# Side-chain swaps in a nanobody against a pyridoxamine 5'-phosphate oxidase domain protein

The target was a pyridoxamine 5'-phosphate oxidase N-terminal domain-containing protein.

Target sequence: MSTNMTDDQRARLVQFLEPSRIVMVATIGRDGMPQMTPNWYFFDGDRVAISTTKDRVKYRNLSRDPRMTVCIASEPMAGDYVSISGSVFISDDDSIWPTTRSIIGRYTPLENADGMIERMKDEGRVILWLTPEKVTFRN

Starting nanobody, numbered sequentially rather than by an antibody scheme: QLQLVESGGGLVQAGGSLRLSCTASGSTLAMGWFRQGPGKEREFVAVIFWRDGRTYYVDSVKGRFTISRDNAKNTLYLQMNSLKSEDTAVYYCAAQRGDSGMVKTYWGKGTRVTVSS

In silico complex, binder last:
Amino acid sequence: MSTNMTDDQRARLVQFLEPSRIVMVATIGRDGMPQMTPNWYFFDGDRVAISTTKDRVKYRNLSRDPRMTVCIASEPMAGDYVSISGSVFISDDDSIWPTTRSIIGRYTPLENADGMIERMKDEGRVILWLTPEKVTFRN
Amino acid sequence: QLQLVESGGGLVQAGGSLRLSCTASGSTLAMGWFRQGPGKEREFVAVIFWRDGRTYYVDSVKGRFTISRDNAKNTLYLQMNSLKSEDTAVYYCAAQRGDSGMVKTYWGKGTRVTVSS
Repeated sequence: MSTNMTDDQRARLVQFLEPSRIVMVATIGRDGMPQMTPNWYFFDGDRVAISTTKDRVKYRNLSRDPRMTVCIASEPMAGDYVSISGSVFISDDDSIWPTTRSIIGRYTPLENADGMIERMKDEGRVILWLTPEKVTFRN
Repeated sequence: QLQLVESGGGLVQAGGSLRLSCTASGSTLAMGWFRQGPGKEREFVAVIFWRDGRTYYVDSVKGRFTISRDNAKNTLYLQMNSLKSEDTAVYYCAAQRGDSGMVKTYWGKGTRVTVSS
């Protein structure tokens, strides 16, 4: 009932998720059909953090059903991948900004990060904290 | 507005136990506990997702703390066993509620837990 991730799975995730890969995020739509979109992410060793805004479909879906599955694949051929399913807790207060910087810094030059963060502060920015409940590696 | 009413804090000796309670005035997506020690930022402790009762804990409390719920009473519990001095903090109940496509987190006023040696 508490954590569903073994120490071995955690170590494999840390290694696989270290490169700045693109995560495919699936949320549950009103009719049960999954809705999928790409995102940037940060893995803190325990949970997956994803940044979005309150006007996105994934945010609206999570307001009804907190379940989320992500898939992250190696490029270009998806020779390796991981799928992570779990539940999301959403942060929308000022605590999101260090996490937002950690996400941005993985994908953009650090000298640009402060300017990006300042522009984000009026966009209704949130962090989706995915707690892993099931982790599936290709092999 | 969702109302959260906490209780159960107090002074306890190391190795002892306490049970915190938090009653919500309406439905939620998730409820959980956060804590703030002296001079520290508020930190996550545990969450329970209301739909299916799944739980998650910060590593430092796994095996010692149990989060649970009573759906009929809209009440969240935190059973804290084997308490340590580093568990001393103000404990805050938190609840996330979805409405009209928005998610809002509500916070209780907090209840103090002091663990003496």

All structures and outcomes described here came from computation, and none was measured.

## Binder positions 54, 101 and 56

Once the swap of Arg54 to Ser was introduced, the nanobody became a weaker binder in the prediction. Arg54 had rested against the target's Glu133 and formed a salt bridge with it. Serine is short and uncharged, so losing that pairing was a plausible cause, although the variant could not be placed reliably on the target. The starting design remained the parent sequence, the one on which the next swap was made.

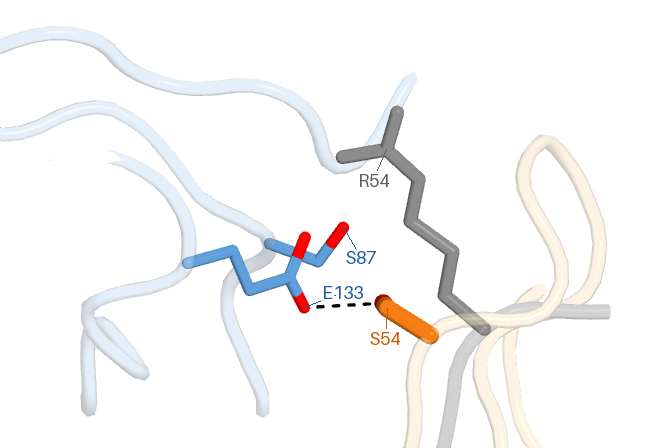
Arg54 to Ser near target Ser87 and Glu133, with the old side chain in gray, the new one in orange and target residues in blue. Only one of the repeated predictions is pictured each time, with dashes for its possible hydrogen bonds; the description keeps to bonds found in a majority of the models.

The Gly101 to Asn variant's affinity was estimated to be lower than that of the parent sequence. Gly101 had only grazed the target's helical residues Tyr59, Arg60 and Ser63, and asparagine gave no trustworthy bound structure. Such light contacts did not explain the loss, but glycine may have allowed a backbone shape that other residues adopt less easily.

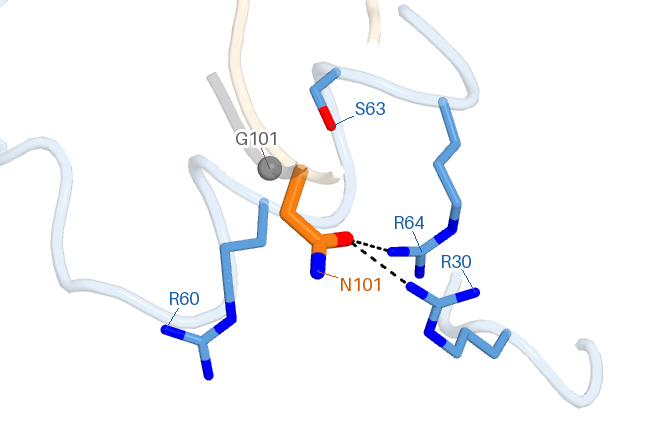
Gly101 to Asn, with target Arg30, Arg60, Ser63 and Arg64.

The predicted outcome of Tyr56 to His was a gain in binding. Tyrosine had hydrogen-bonded to the target's Asp46 and lain against Asp46, Arg47 and Thr131. The smaller histidine kept the hydrogen bond and the packing with Arg47 and Thr131. Elsewhere, binder Lys62 gained a salt bridge to Asp46, while binder Thr55 lost a hydrogen bond to the backbone of target Met1. The new charge pair may have outweighed that loss. This design became the parent sequence.

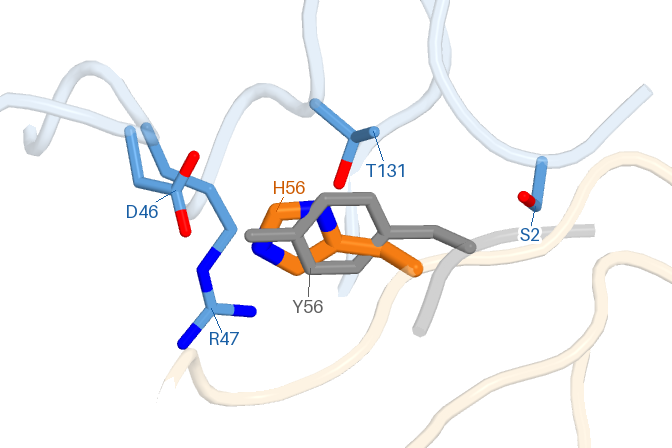
Tyr56 to His, with target Ser2, Asp46, Arg47 and Thr131.

## The target's Ser63 helix and Phe89 strand

Swapping Gly101 to Trp brought a steep decline in predicted binding. Where glycine had brushed the target helix, the largest side chain left the nanobody without a dependable placement. The indole may have lacked room, or the loop may have needed glycine's flexibility.

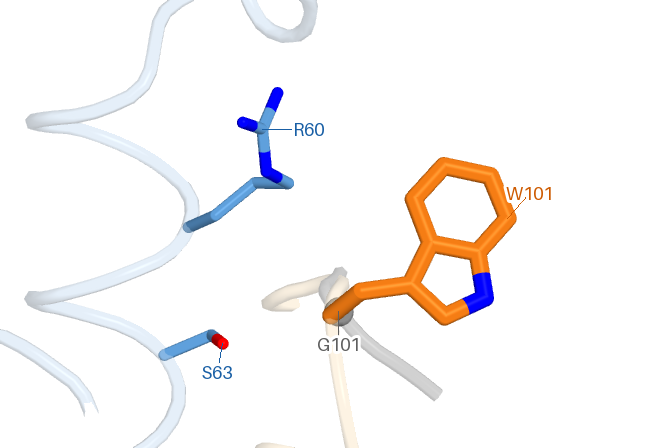
Gly101 to Trp, with target Arg60 and Ser63.

With Phe49 changed to Leu, the nanobody was predicted to become a far weaker binder. The phenyl ring had covered Ser87, Val88 and Phe89 on a target strand, and no convincing complex emerged with leucine. Since leucine is also hydrophobic, the ring's broad, flat shape probably mattered.

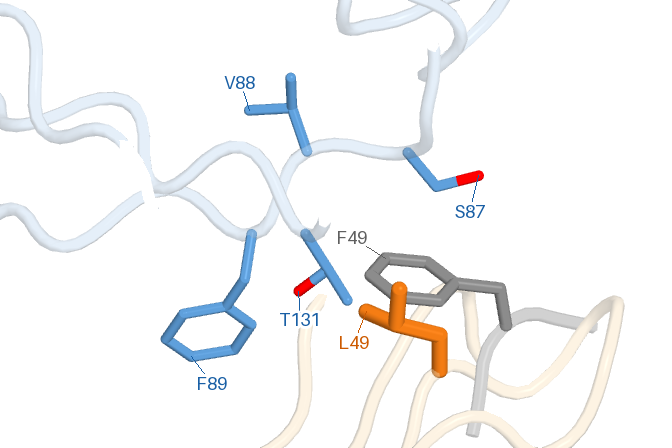
Phe49 to Leu, with target Ser87, Val88, Phe89 and Thr131.

The affinity of the Gly101 to Thr design was estimated to be far below that of the parent sequence. Glycine's glancing contact with the helix gave way to an uncertain binding mode. Threonine is modest in size but branches next to the backbone, so the result was consistent with a restriction on loop shape.

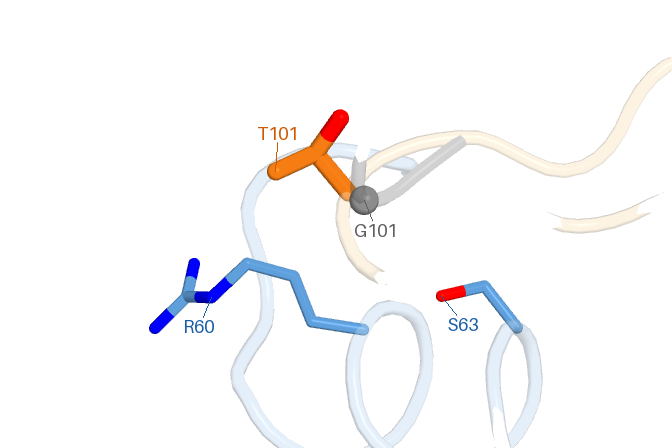
Gly101 to Thr, with target Arg60 and Ser63.

The computed outcome of Phe49 to Val was a large loss of binding. No reliable structure showed what replaced the ring's contacts with target Ser87, Val88 and Phe89. Valine, shorter even than leucine, presumably could not span that stretch of strand.

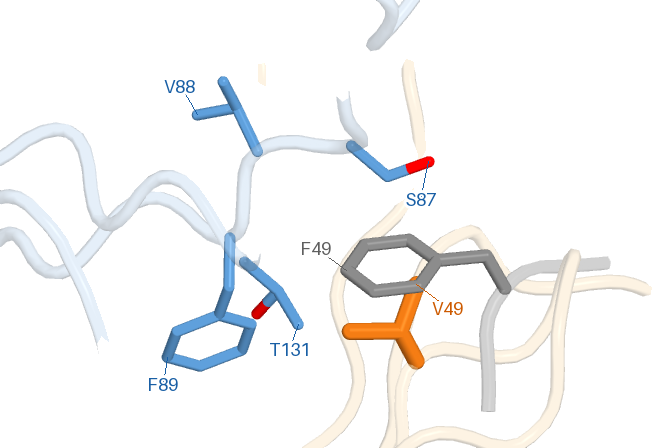
Phe49 to Val, with target Ser87, Val88, Phe89 and Thr131.

Introducing Gly101 to Val produced a sharp decline in modelled binding. Glycine had sat lightly beside the helix, whereas the valine design had no well-defined position on the target. Valine resembles threonine in shape but is nonpolar, which suggested that geometry counted for more than polarity here. The parent sequence still carried His56 as its only change.

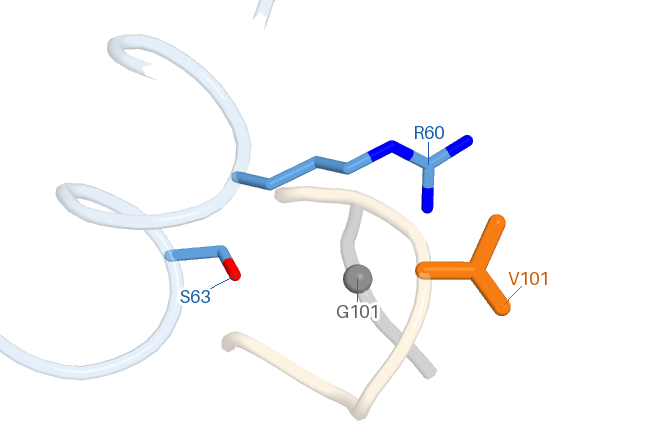
Gly101 to Val, with target Arg60 and Ser63.

## Around the target's Glu133

Once Asp52 was swapped to Ser, the nanobody became a tighter binder in the prediction. Aspartate had held a negative charge close to the target's Glu133, whereas the neutral serine made only faint contact with target Ser87 and Glu133. Binder His56 lost its hydrogen bond to target Asp46, so the gain probably came from relieving repulsion, which can help even when no bond is added. Ser52 was carried forward.

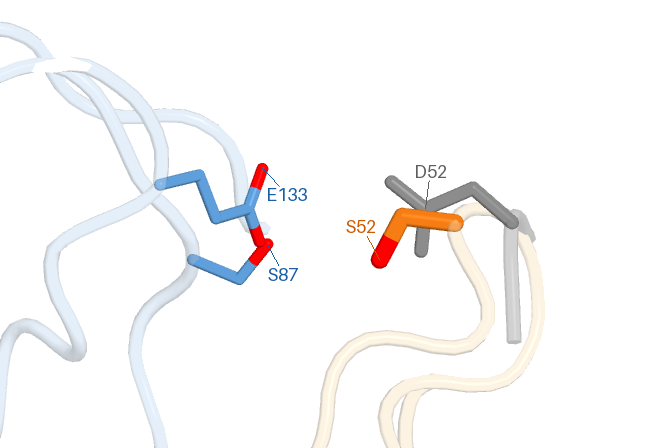
Asp52 to Ser, with target Ser87 and Glu133.

Arg54 to Ser was then made in this new background, and the variant's affinity was estimated to be higher than that of the parent sequence. By now Arg54 hydrogen-bonded to target Thr3 and leaned on target Glu133 without a salt bridge. Ser54 kept the packing and formed a hydrogen bond to Glu133, and binder Ser52 gained one as well.

The same swap had lowered predicted binding in the starting design. One reading is that arginine was useful while it offset the neighbouring Asp52, although the two backgrounds also differed at position 56. Ser54 joined Ser52 and His56 in the parent sequence.

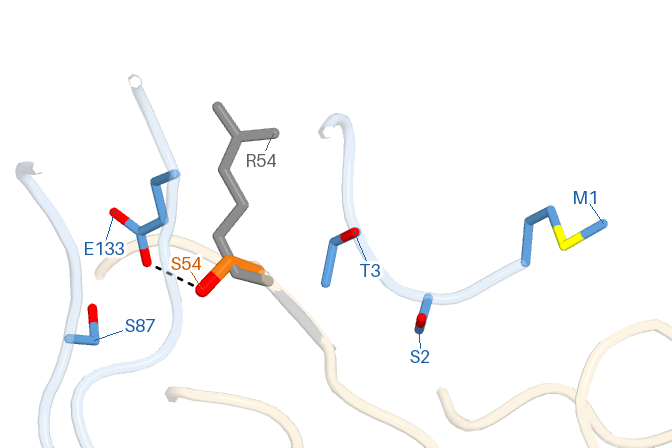
Arg54 to Ser, with target Met1, Ser2, Thr3, Ser87 and Glu133.

## Binder positions 49 and 101

The predicted outcome of Phe49 to Thr was a loss of binding. Threonine kept the ring's contacts with target Ser87 and Thr131 and added packing and a hydrogen bond with Glu133, but gave up Val88 and Phe89. The nanobody shifted: its Ala30 met target Phe89, its Ser52 settled against Glu133, and its Thr55 hydrogen-bonded to target Asn4. Meanwhile, binder Arg51 lost a salt bridge to target Asp65, and binder Ser54 lost its hydrogen bond to Glu133. The new contacts apparently did not repay these losses.

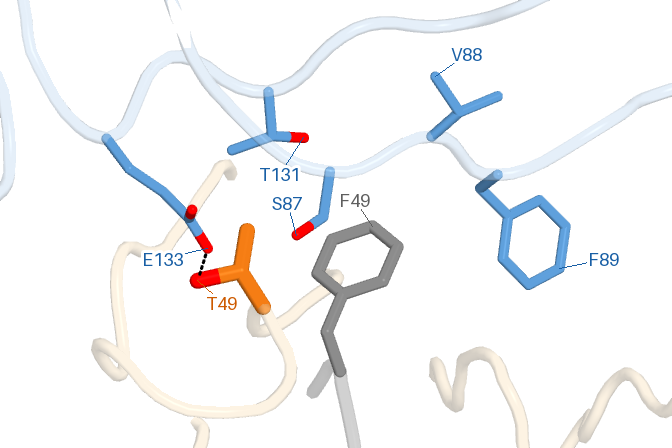
Phe49 to Thr, with target Ser87, Val88, Phe89, Thr131 and Glu133.

Swapping Gly101 to Leu gave a decline in computed binding. In place of glycine's faint contacts, Leu101 made a backbone hydrogen bond to target Ser63. Binder Ser100 did likewise and also touched target Arg64. However, binder Leu29 came away from Ser63, and binder Met102 from target Lys54. The loop seemed to accommodate leucine only at the expense of existing packing, and Gly101 was retained.

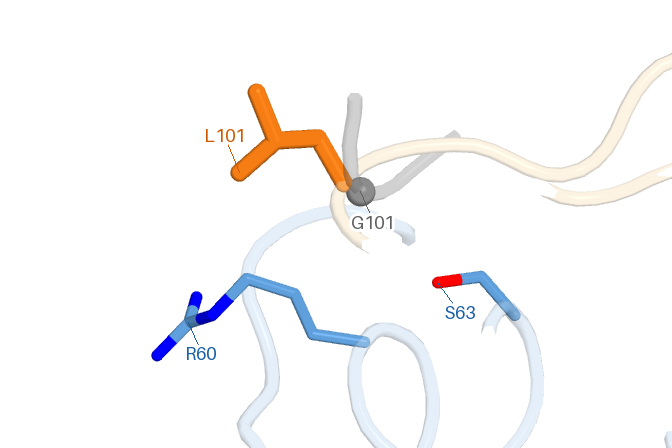
Gly101 to Leu, with target Arg60 and Ser63.

## The binder loop from Ser52 to Thr55

With Ser52 changed to Arg, the nanobody was predicted to bind neither more tightly nor more weakly. Serine's hydrogen bond to target Glu133 was replaced by a salt bridge, but the arginine also lay against the target's positively charged Arg67. Binder Phe49 lost contact with target Thr131, and binder Arg51 lost its salt bridge to target Asp65. Gains and costs appeared to cancel, and the parent sequence kept serine.

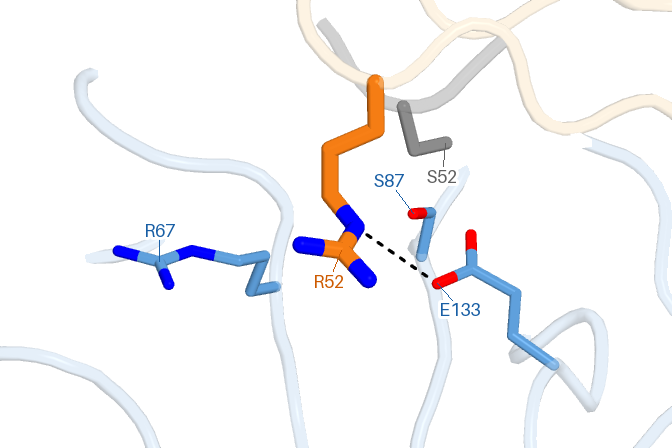
Ser52 to Arg, with target Arg67, Ser87 and Glu133.

The Thr55 to Lys design's affinity was estimated to be close to that of the parent sequence. Threonine had skimmed target Met1, Ser2, Thr3 and Thr131, and lysine merely brushed Ser2 and Thr131. The added charge found no partner, which may explain why it mattered little. The swap was not kept.

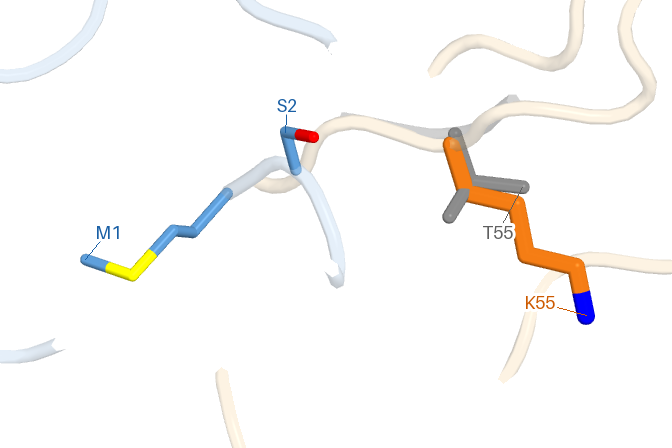
Thr55 to Lys, with target Met1 and Ser2.

The modelled outcome of Ser54 to Glu was a large loss of binding. Serine had both touched and hydrogen-bonded to target Glu133, while the glutamate design yielded no credible complex. Repulsion between two carboxylates was the likely cause, echoing the result with aspartate at binder position 52.

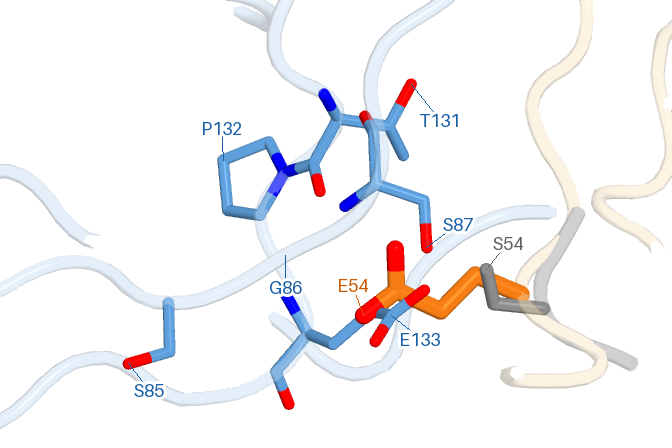
Ser54 to Glu, laid onto the earlier design's pose, with target Ser87, Thr131, Pro132 and Glu133.

## Between the target's Tyr59 and Ile90

Introducing Val103 to Trp led to a steep decline in predicted binding. Valine had nestled against target Tyr59, Ser63 and Ile90, with a backbone hydrogen bond to Tyr59. Tryptophan kept these contacts, reached target Leu62 and Phe89, and added hydrogen bonds to Ser63 and the Ile90 backbone. Binder Gly98 also gained a main-chain hydrogen bond with Ser63, while binder Gln96 lost its packing against Ile90. The contacts alone did not explain so large a drop, though the bulky ring may have strained the fit. Valine stayed.

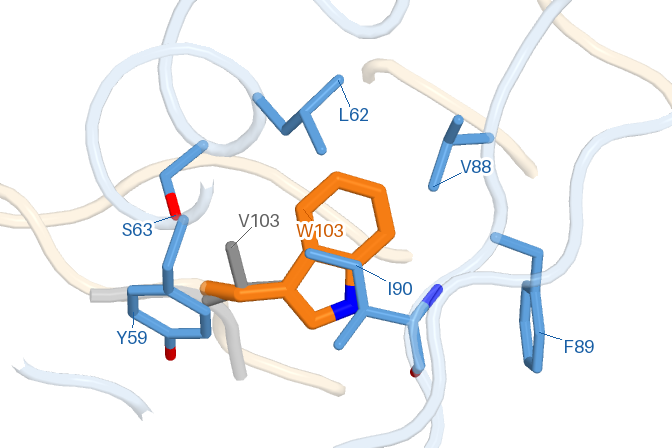
Val103 to Trp, with target Tyr59, Leu62, Ser63, Val88, Phe89 and Ile90.

## The interface as a whole

The best design combined Tyr56 to His, Asp52 to Ser and Arg54 to Ser. It was predicted to bind far better than the starting nanobody, with moderate confidence in the modelled interface.

Final sequence: QLQLVESGGGLVQAGGSLRLSCTASGSTLAMGWFRQGPGKEREFVAVIFWRSGSTHYVDSVKGRFTISRDNAKNTLYLQMNSLKSEDTAVYYCAAQRGDSGMVKTYWGKGTRVTVSS

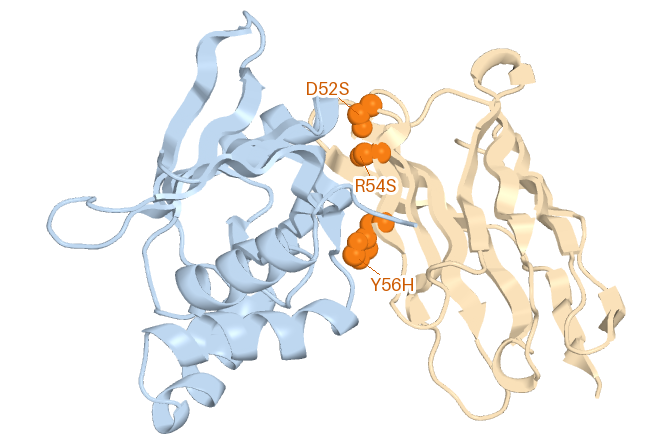
The whole final complex, with the target in pale blue, the binder in pale orange and the side chains that differ from the start as orange spheres.

The predictions favored a binder that covered the target strand from Ser87 to Ile90. Binder Phe49 did much of this, and its aromatic ring outperformed leucine, valine and threonine. Binder Phe34 and Gln96 also lay on the strand but were not varied. Beside the target helix, where binder Leu29 and Met102 made contact, the predictions preferred glycine at position 101 to every replacement tried, and compact valine at 103 to tryptophan.

Near target Glu133, they favored small, neutral hydrogen-bond donors at binder positions 52 and 54, with arginine tolerated at 52 and useful at 54 in the starting background. Near target Asp46, they favored histidine over tyrosine at binder position 56, accompanied by a salt bridge from binder Lys62. Position 55 accepted either threonine or lysine. By these predictions, the features to avoid in a binder were acidic residues facing Glu133, loss of the ring at 49, a side chain at 101 and a bulky ring at 103.